Interviewer: The target is a pentapeptide repeat-containing protein from Anaerolineae: MTVDEFLDKYYEGENNFEGVDLSGQNLEGLRLTDLNFSGANFAGANLEGAFLEGANLTNANLSGANLRGAELDRTNLTGANTAGANFDGAFFSSTIMPDGSVK

The starting nanobody, numbered sequentially: QVQLVESGGGLVQAGGSLRLSCAASGFTSSIYATRWYRQAPGKEREWVAAIDDVNGGTYYADSVKGRFTISRDNAKNTVYLQMNSLKPEDTAVYYCNVELQIGRGRFEDYWGQGTQVTVSA

A model of the two together, with the target as the first chain:
Amino acid sequence: MTVDEFLDKYYEGENNFEGVDLSGQNLEGLRLTDLNFSGANFAGANLEGAFLEGANLTNANLSGANLRGAELDRTNLTGANTAGANFDGAFFSSTIMPDGSVK
Amino acid sequence: QVQLVESGGGLVQAGGSLRLSCAASGFTSSIYATRWYRQAPGKEREWVAAIDDVNGGTYYADSVKGRFTISRDNAKNTVYLQMNSLKPEDTAVYYCNVELQIGRGRFEDYWGQGTQVTVSA
């Protein structure tokens, strides 16, 4: 799925993106708050500055993703693959980390 | 305070065109996105089109694709909805919605009062 296809569904009012493949896509600065991305593929995606507050990223693939400056307040990362992901400057508050701990 | 001024509605025959405007003023925050919605009598409000400031992209409901075009004049903080090939089923009150980013991770929606579009057979 391209970022434009994603945004078309998002603006239509879709909140459920479980299992979506957005690998390598540019999602920089997008409002992704409270969306369901359980099991989604974000491998190598650009999520710099994205607003992910309250998003469900359980079991998501974030390997190699750029999350610099991302807003992760209340984001659920349980079981997510974050190998090689860049979290420099990301905001954690009440964030459930991949291992289930809260940051 | 934020003010949204909608204009351009009216009565038009099927096949005709109208251009709606949504002029935003009085804001101190960045606009994230502007959307048009419509609501026909007895129906739920439905999304029509969006333009976002992040990618500059334009997005449309399937029912209006190819007929409606959303655009923005940044100098006037005004968003337009060009409606071509109008059909009676496009008859509705059209609402402008402006989404402002008012802080880190904080967004607020502002709504216009609506403008009536009536398409006669």

All structures and outcomes here are computed predictions, not laboratory measurements.

The binder's Val54, in CDR2, rests against the target's Gly29 and Leu30. How does p.Val54Ile stack up against the starting design on predicted binding?

Designer: Far behind it. No reliable pose emerges, so perhaps the extra carbon crowds that target loop.

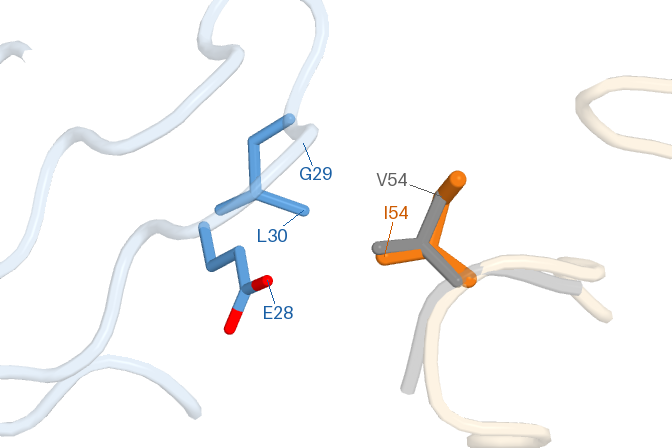
p.Val54Ile beside target Glu28, Gly29 and Leu30, with the old side chain gray, the new orange and target residues blue. Throughout, dashed lines are the polar contacts of just the one model drawn; the description keeps to bonds found in a majority of the models.

Interviewer: The binder's Tyr59 lies across the target's helical Leu7, Asp8 and Tyr11. Is the p.Tyr59Asp mutant a weaker or stronger partner?

Designer: Much weaker, the prediction suggests, with no convincing complex. Aspartate probably sacrifices ring packing while putting negative charge near target Asp8.

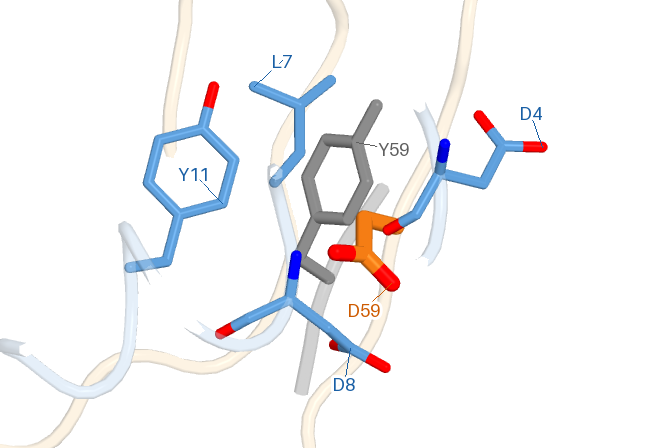
p.Tyr59Asp with target Asp4, Leu7, Asp8 and Tyr11.

Interviewer: Next come p.Tyr32Ile, p.Glu99Tyr and p.Gly105Arg. Binder Tyr32 contacts target Leu30 and Arg31, hydrogen-bonding to the latter's backbone. Glu99 salt-bridges that arginine, and Gly105 grazes target Phe51 and Glu53. Keep or drop?

Designer: Drop it; predicted binding suffers badly. Placement becomes uncertain. Removing two partners of target Arg31 could explain that, though no substitution is isolated.

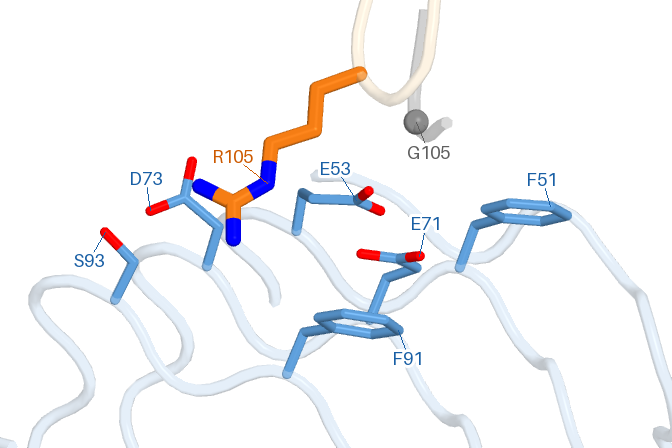
p.Gly105Arg, laid onto the earlier pose, near target Phe51, Glu53, Glu71 and Asp73.

Interviewer: Binder Asp52 hydrogen-bonds to target Tyr11, while Arg104 salt-bridges target Glu71 and touches Phe91. Does p.Asp52Tyr with p.Arg104Tyr raise binding?

Designer: No, it lowers predicted binding sharply, leaving no dependable pose. Added bulk or the lost charge pairing might be responsible.

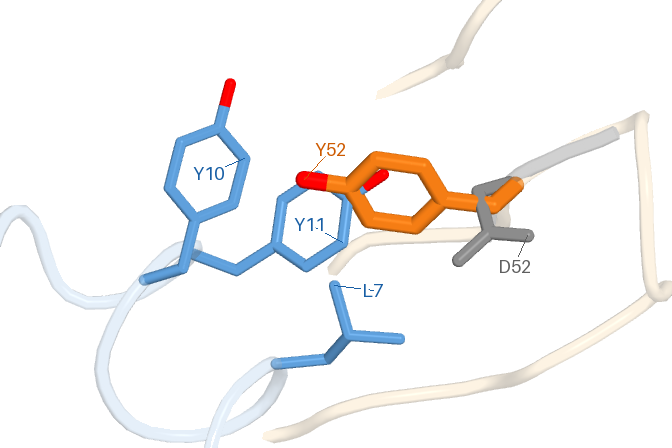
p.Asp52Tyr, laid onto the earlier pose, near target Leu7, Tyr10 and Tyr11.

Interviewer: Back to binder Val54, against target Gly29 and Leu30. How does p.Val54Tyr affect the bound state?

Designer: The modelled complex is severely destabilised and has no clear arrangement. As with isoleucine, a larger side chain may not fit.

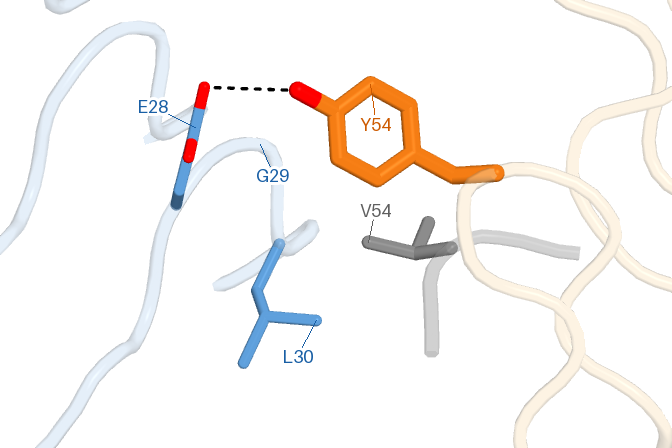
p.Val54Tyr with target Glu28, Gly29 and Leu30.

Interviewer: Take p.Asp52Leu with p.Gly56Asp. Binder Asp52 bonds to target Tyr11, and Gly56 has no lasting contact. Where does this mutant stand?

Designer: Behind the start in predicted binding. Leu52 touches target Tyr11 without the hydrogen bond, and Asp56 finds no partner. Binder Tyr59 gains target Asp4, but Ala33 loses target Tyr11 and Val54 loses target Leu30. The missing bond may matter, as may adding acid near an acidic target.

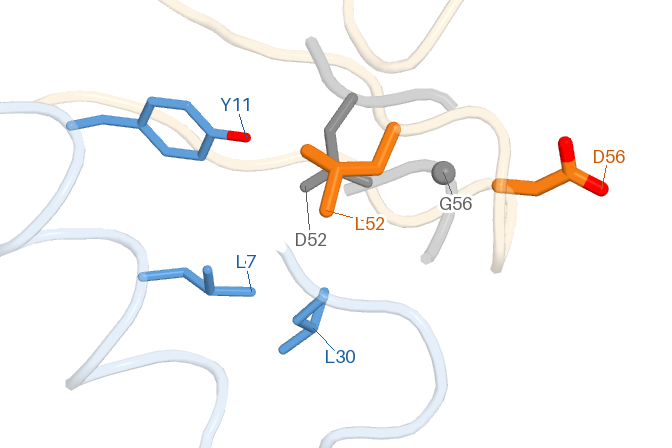
p.Asp52Leu and p.Gly56Asp with target Leu7, Tyr11 and Leu30.

Interviewer: In CDR3, Gly105 skims target Phe51 and Glu53, and Phe107 leans on target Arg31 and Phe51. Weaker or stronger with p.Gly105Ala and p.Phe107Met?

Designer: Weaker, by prediction. Ala105 reaches target Glu53 and Glu71, and Met107 keeps both partners, but binder Asp62 now sits near the like-charged target Glu12. That repulsion, or losing a flat ring, may outweigh the gains.

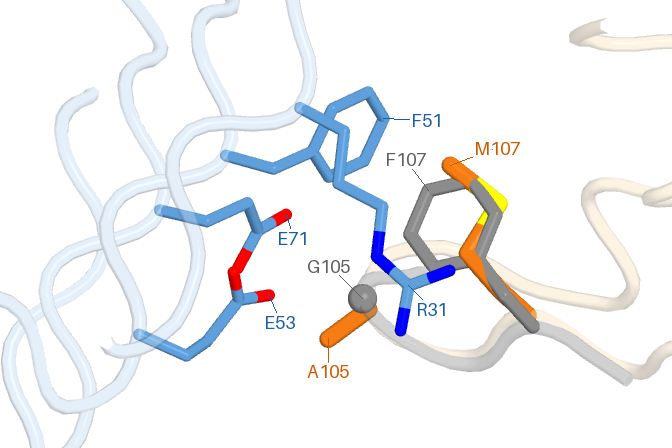
p.Phe107Met and p.Gly105Ala with target Arg31, Phe51, Glu53 and Glu71.

Interviewer: Now p.Val54Gly, p.Asn55Pro and p.Phe107Met. Binder Val54 meets target Gly29 and Leu30, Asn55 brushes target Leu7, and Phe107 meets target Arg31 and Phe51. Would you keep it?

Designer: Drop it; predicted binding falls steeply and no trustworthy pose remains. Adjacent glycine and proline could reshape CDR2, but the causes can't be separated.

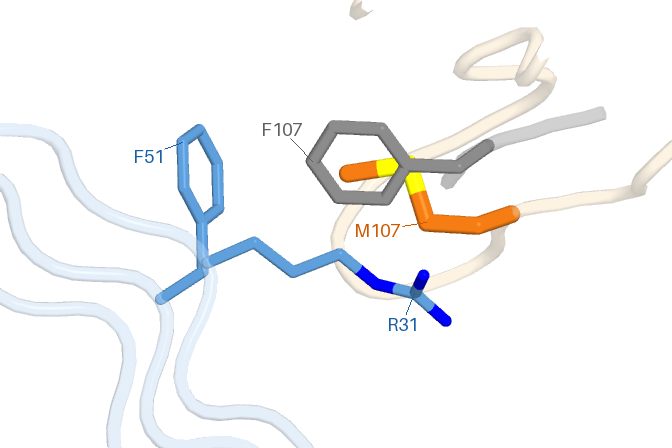
p.Phe107Met with target Arg31 and Phe51.

Interviewer: Binder Thr58, in CDR2, makes no consistent target contact. Say whether p.Thr58Ser raises binding.

Designer: It does in the prediction, making this the best design so far. Ser58 stays off the target too, but binder Asn55 gains target Leu7 and Tyr59 gains target Asp4, while Glu99 packs less against target Arg31. Removing a methyl may let CDR2 settle against the helix.

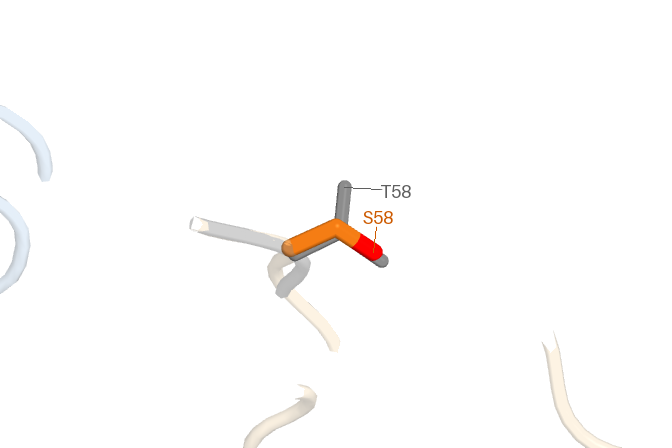
p.Thr58Ser, with no target residue close enough to draw.

Interviewer: Carrying Ser58 forward, add p.Arg104Trp and p.Gly105Leu. Binder Arg104 engages target Glu71 and Phe91; Gly105 only skirts target Phe51 and Glu53. What happens to the bound state?

Designer: It is predicted to be heavily destabilised, with no credible pose. Bulky hydrophobic residues probably suit this acidic patch poorly, and the salt bridge is forfeited.

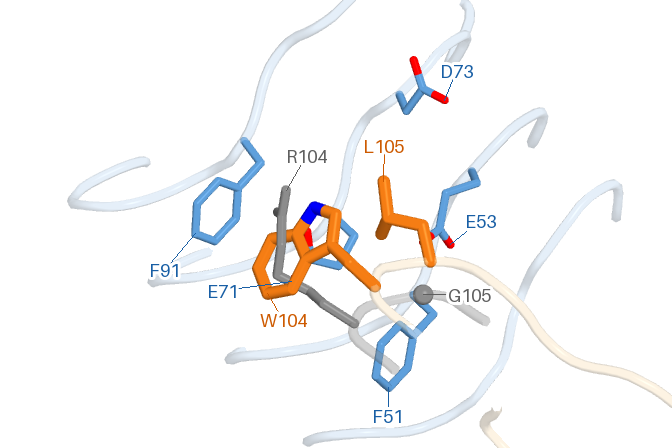
p.Arg104Trp and p.Gly105Leu with target Phe51, Glu53, Glu71, Asp73 and Phe91.

Interviewer: Consider p.Ala33Asp, p.Gln101Leu and p.Gly105Arg. Binder Ala33 touches target Tyr11, while Gln101 and Gly105 lightly brush target Phe51, the glycine also Glu53. How does this compare with the best design so far?

Designer: Ahead of it in predicted binding, so all three stay. Asp33 takes over the hydrogen bond to target Tyr11 from binder Asp52. Leu101 and Arg105 press against target Phe51, and the arginine also salt-bridges target Glu71 and Asp73. Each looks chemically suitable, though none earns sole credit. Arg105's earlier setback may have come from its companion substitutions.

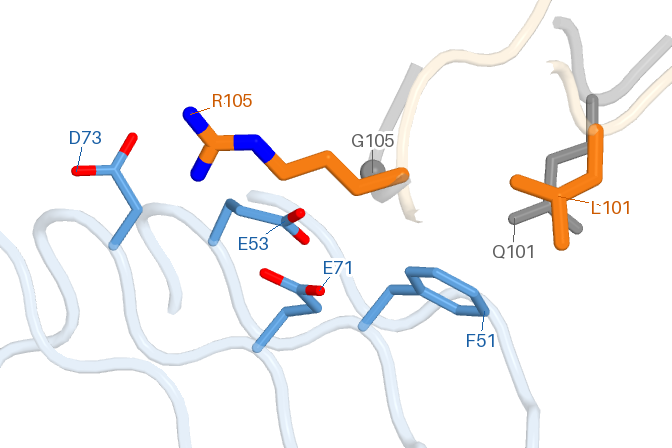
p.Gly105Arg and p.Gln101Leu with target Phe51, Glu53, Glu71 and Asp73.

Interviewer: Binder Asp52 now merely rests on target Tyr11, and Ile102 has no regular contact. Do p.Asp52Leu and p.Ile102Val make a weaker or stronger partner?

Designer: Stronger, the prediction indicates, and both carry forward. Leu52 meets target Leu7, while Val102 stays clear. Binder Glu99 regains packing on target Arg31, although Val54 slips from target Gly29 and Leu30, and Tyr59 from target Asp8. Leucine may suit now because Asp33 supplies the hydrogen bond, but its companion substitution also differs from last time.

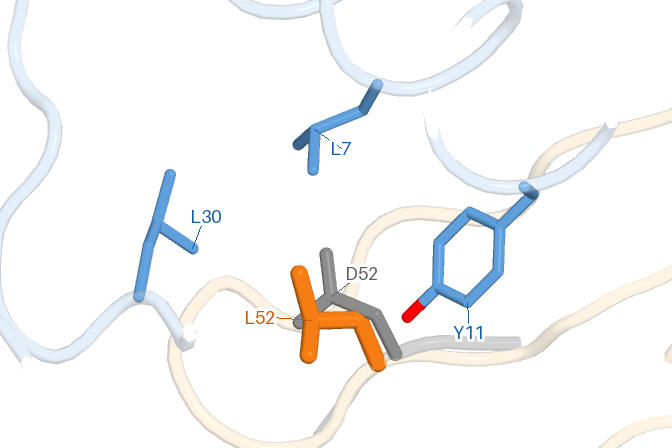
p.Asp52Leu with target Leu7, Tyr11 and Leu30.

Interviewer: Binder Ala50 sits against target Tyr11, and Leu101 against target Phe51. Keep or drop p.Ala50Gly with p.Leu101Val?

Designer: Drop it; expected binding suffers greatly. Both shorter residues lose contact, probably leaving gaps beside those rings. Binder Tyr59 trades target Asp4 for a hydrogen bond to Tyr11, and other gains, including Leu52 reaching target Leu30, apparently don't compensate.

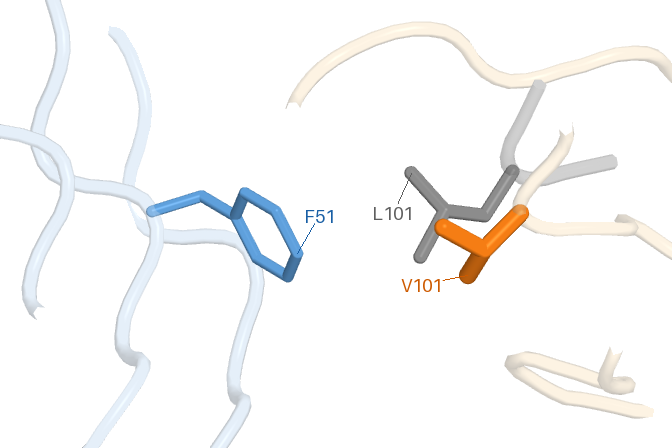
p.Leu101Val with target Phe51.

Interviewer: Binder Arg35 touches target Tyr11. Tyr59 covers target Leu7 and Tyr11 and hydrogen-bonds to Asp4. Does p.Arg35Tyr with p.Tyr59Val raise binding?

Designer: No, computed binding drops a long way. Tyr35 keeps target Tyr11, and Val59 keeps target Leu7 and Tyr11 but loses Asp4. Binder Trp47 also loses target Glu12. The hold on the helix seems to loosen, through either substitution or both.

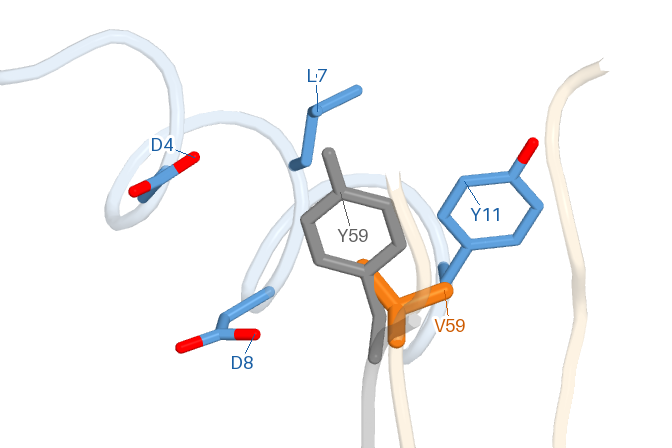
p.Tyr59Val with target Asp4, Leu7, Asp8 and Tyr11.

Interviewer: Next, p.Tyr32Asp, p.Val54Tyr and p.Phe107Met. Binder Tyr32 holds target Leu30 and Arg31, Val54 now just grazes target Glu28 through Leu30, and Phe107 contacts target Arg31 and Phe51. What is the impact on the bound state?

Designer: The prediction shows it greatly destabilised, without a settled pose. Tyr54 already fared badly alone, and removing both rings around target Arg31 may add to that.

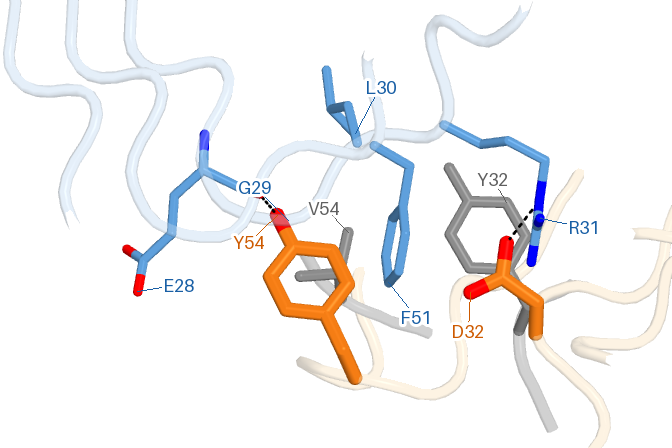
p.Val54Tyr and p.Tyr32Asp with target Glu28, Gly29, Leu30, Arg31 and Phe51.

Interviewer: Binder Tyr32 bonds to target Arg31's backbone, Tyr59 bonds to target Asp4, and Phe107 contacts target Arg31 and Phe51. How do p.Tyr32Trp, p.Tyr59Trp and p.Phe107Leu stack up together?

Designer: Far behind the best design so far in predicted binding. Trp32 shifts to target Gly29 and Phe51, Trp59 loses target Asp4, and Leu107 keeps its partners. Binder Asp109 gains a salt bridge to target Arg31, but both tyrosine hydrogen bonds vanish, suggesting that aromatic bulk isn't enough.

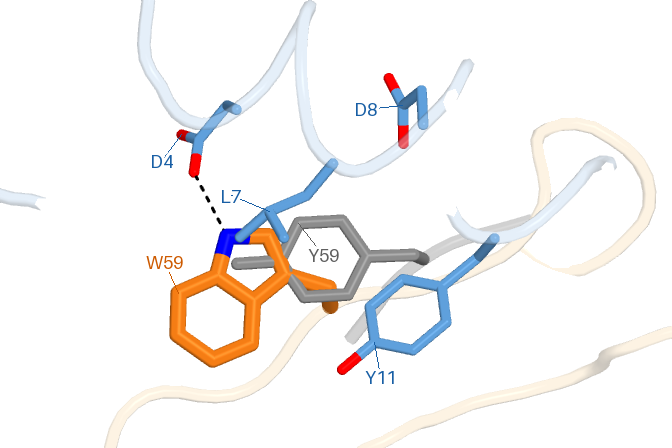
p.Tyr59Trp with target Asp4, Leu7, Asp8 and Tyr11.

Interviewer: With the binder's Tyr32 on target Leu30 and Arg31, and its Tyr59 on target Asp4, Leu7 and Tyr11, is p.Tyr32Ile plus p.Tyr59Met weaker or stronger?

Designer: Much weaker, as modelled. Ile32 only grazes target Phe51, and Met59 lies along target Leu7, Asp8 and Tyr11. Both hydrogen bonds disappear again, so these sites probably favor a ring and hydroxyl together.

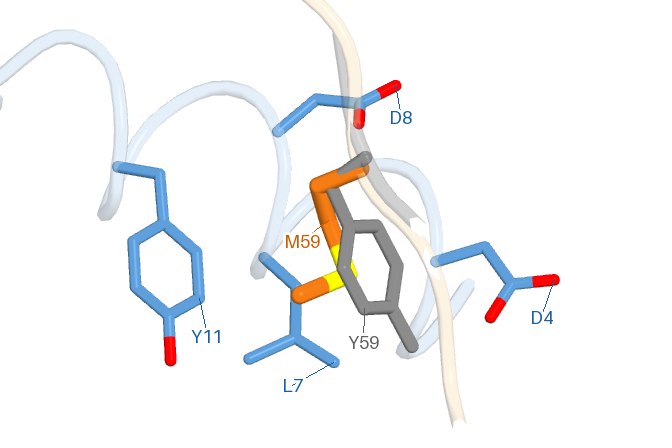
p.Tyr59Met with target Asp4, Leu7, Asp8 and Tyr11.

Interviewer: Which design comes out best overall?

Designer: The one carrying p.Ala33Asp, p.Asp52Leu, p.Thr58Ser, p.Gln101Leu, p.Ile102Val and p.Gly105Arg. It is predicted to bind far better than the start, with a confidently modelled interface: QVQLVESGGGLVQAGGSLRLSCAASGFTSSIYDTRWYRQAPGKEREWVAAILDVNGGSYYADSVKGRFTISRDNAKNTVYLQMNSLKPEDTAVYYCNVELLVGRRRFEDYWGQGTQVTVSA

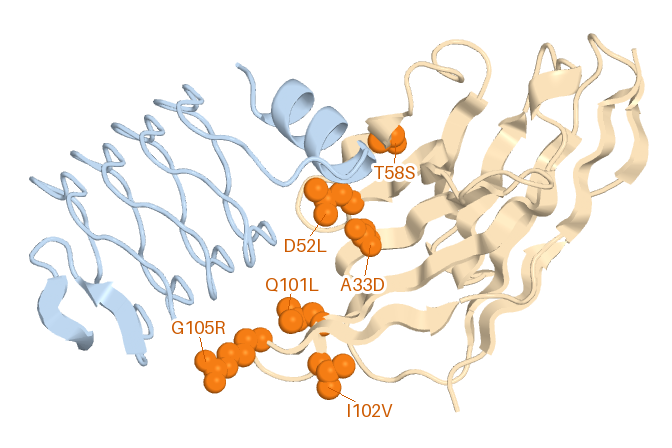
The final complex, with the target pale blue, the binder pale orange and changed side chains as orange spheres.

Interviewer: What does this target want from a binder?

Designer: At the target's helix, the predictions favor enclosing Tyr11 with binder Arg35, Trp47, Ala50 and a hydrogen-bonding Asp33. Binder Tyr59 bonds to target Asp4, Leu52 covers target Leu7, and Lys65 pairs with target Asp8.

At the target's loops, they favor binder Tyr32, Glu99 and Phe107 around Arg31, a hydrophobic Leu101 against Phe51, and positively charged Arg104 and Arg105 facing the acidic Glu71 and Asp73.

They disfavor enlarging binder Val54 or replacing Tyr59 with aspartate. Mutants that replace Tyr32, Arg104 or Phe107, or shorten Ala50 and Leu101, also fare worse, though that evidence comes only from combined substitutions.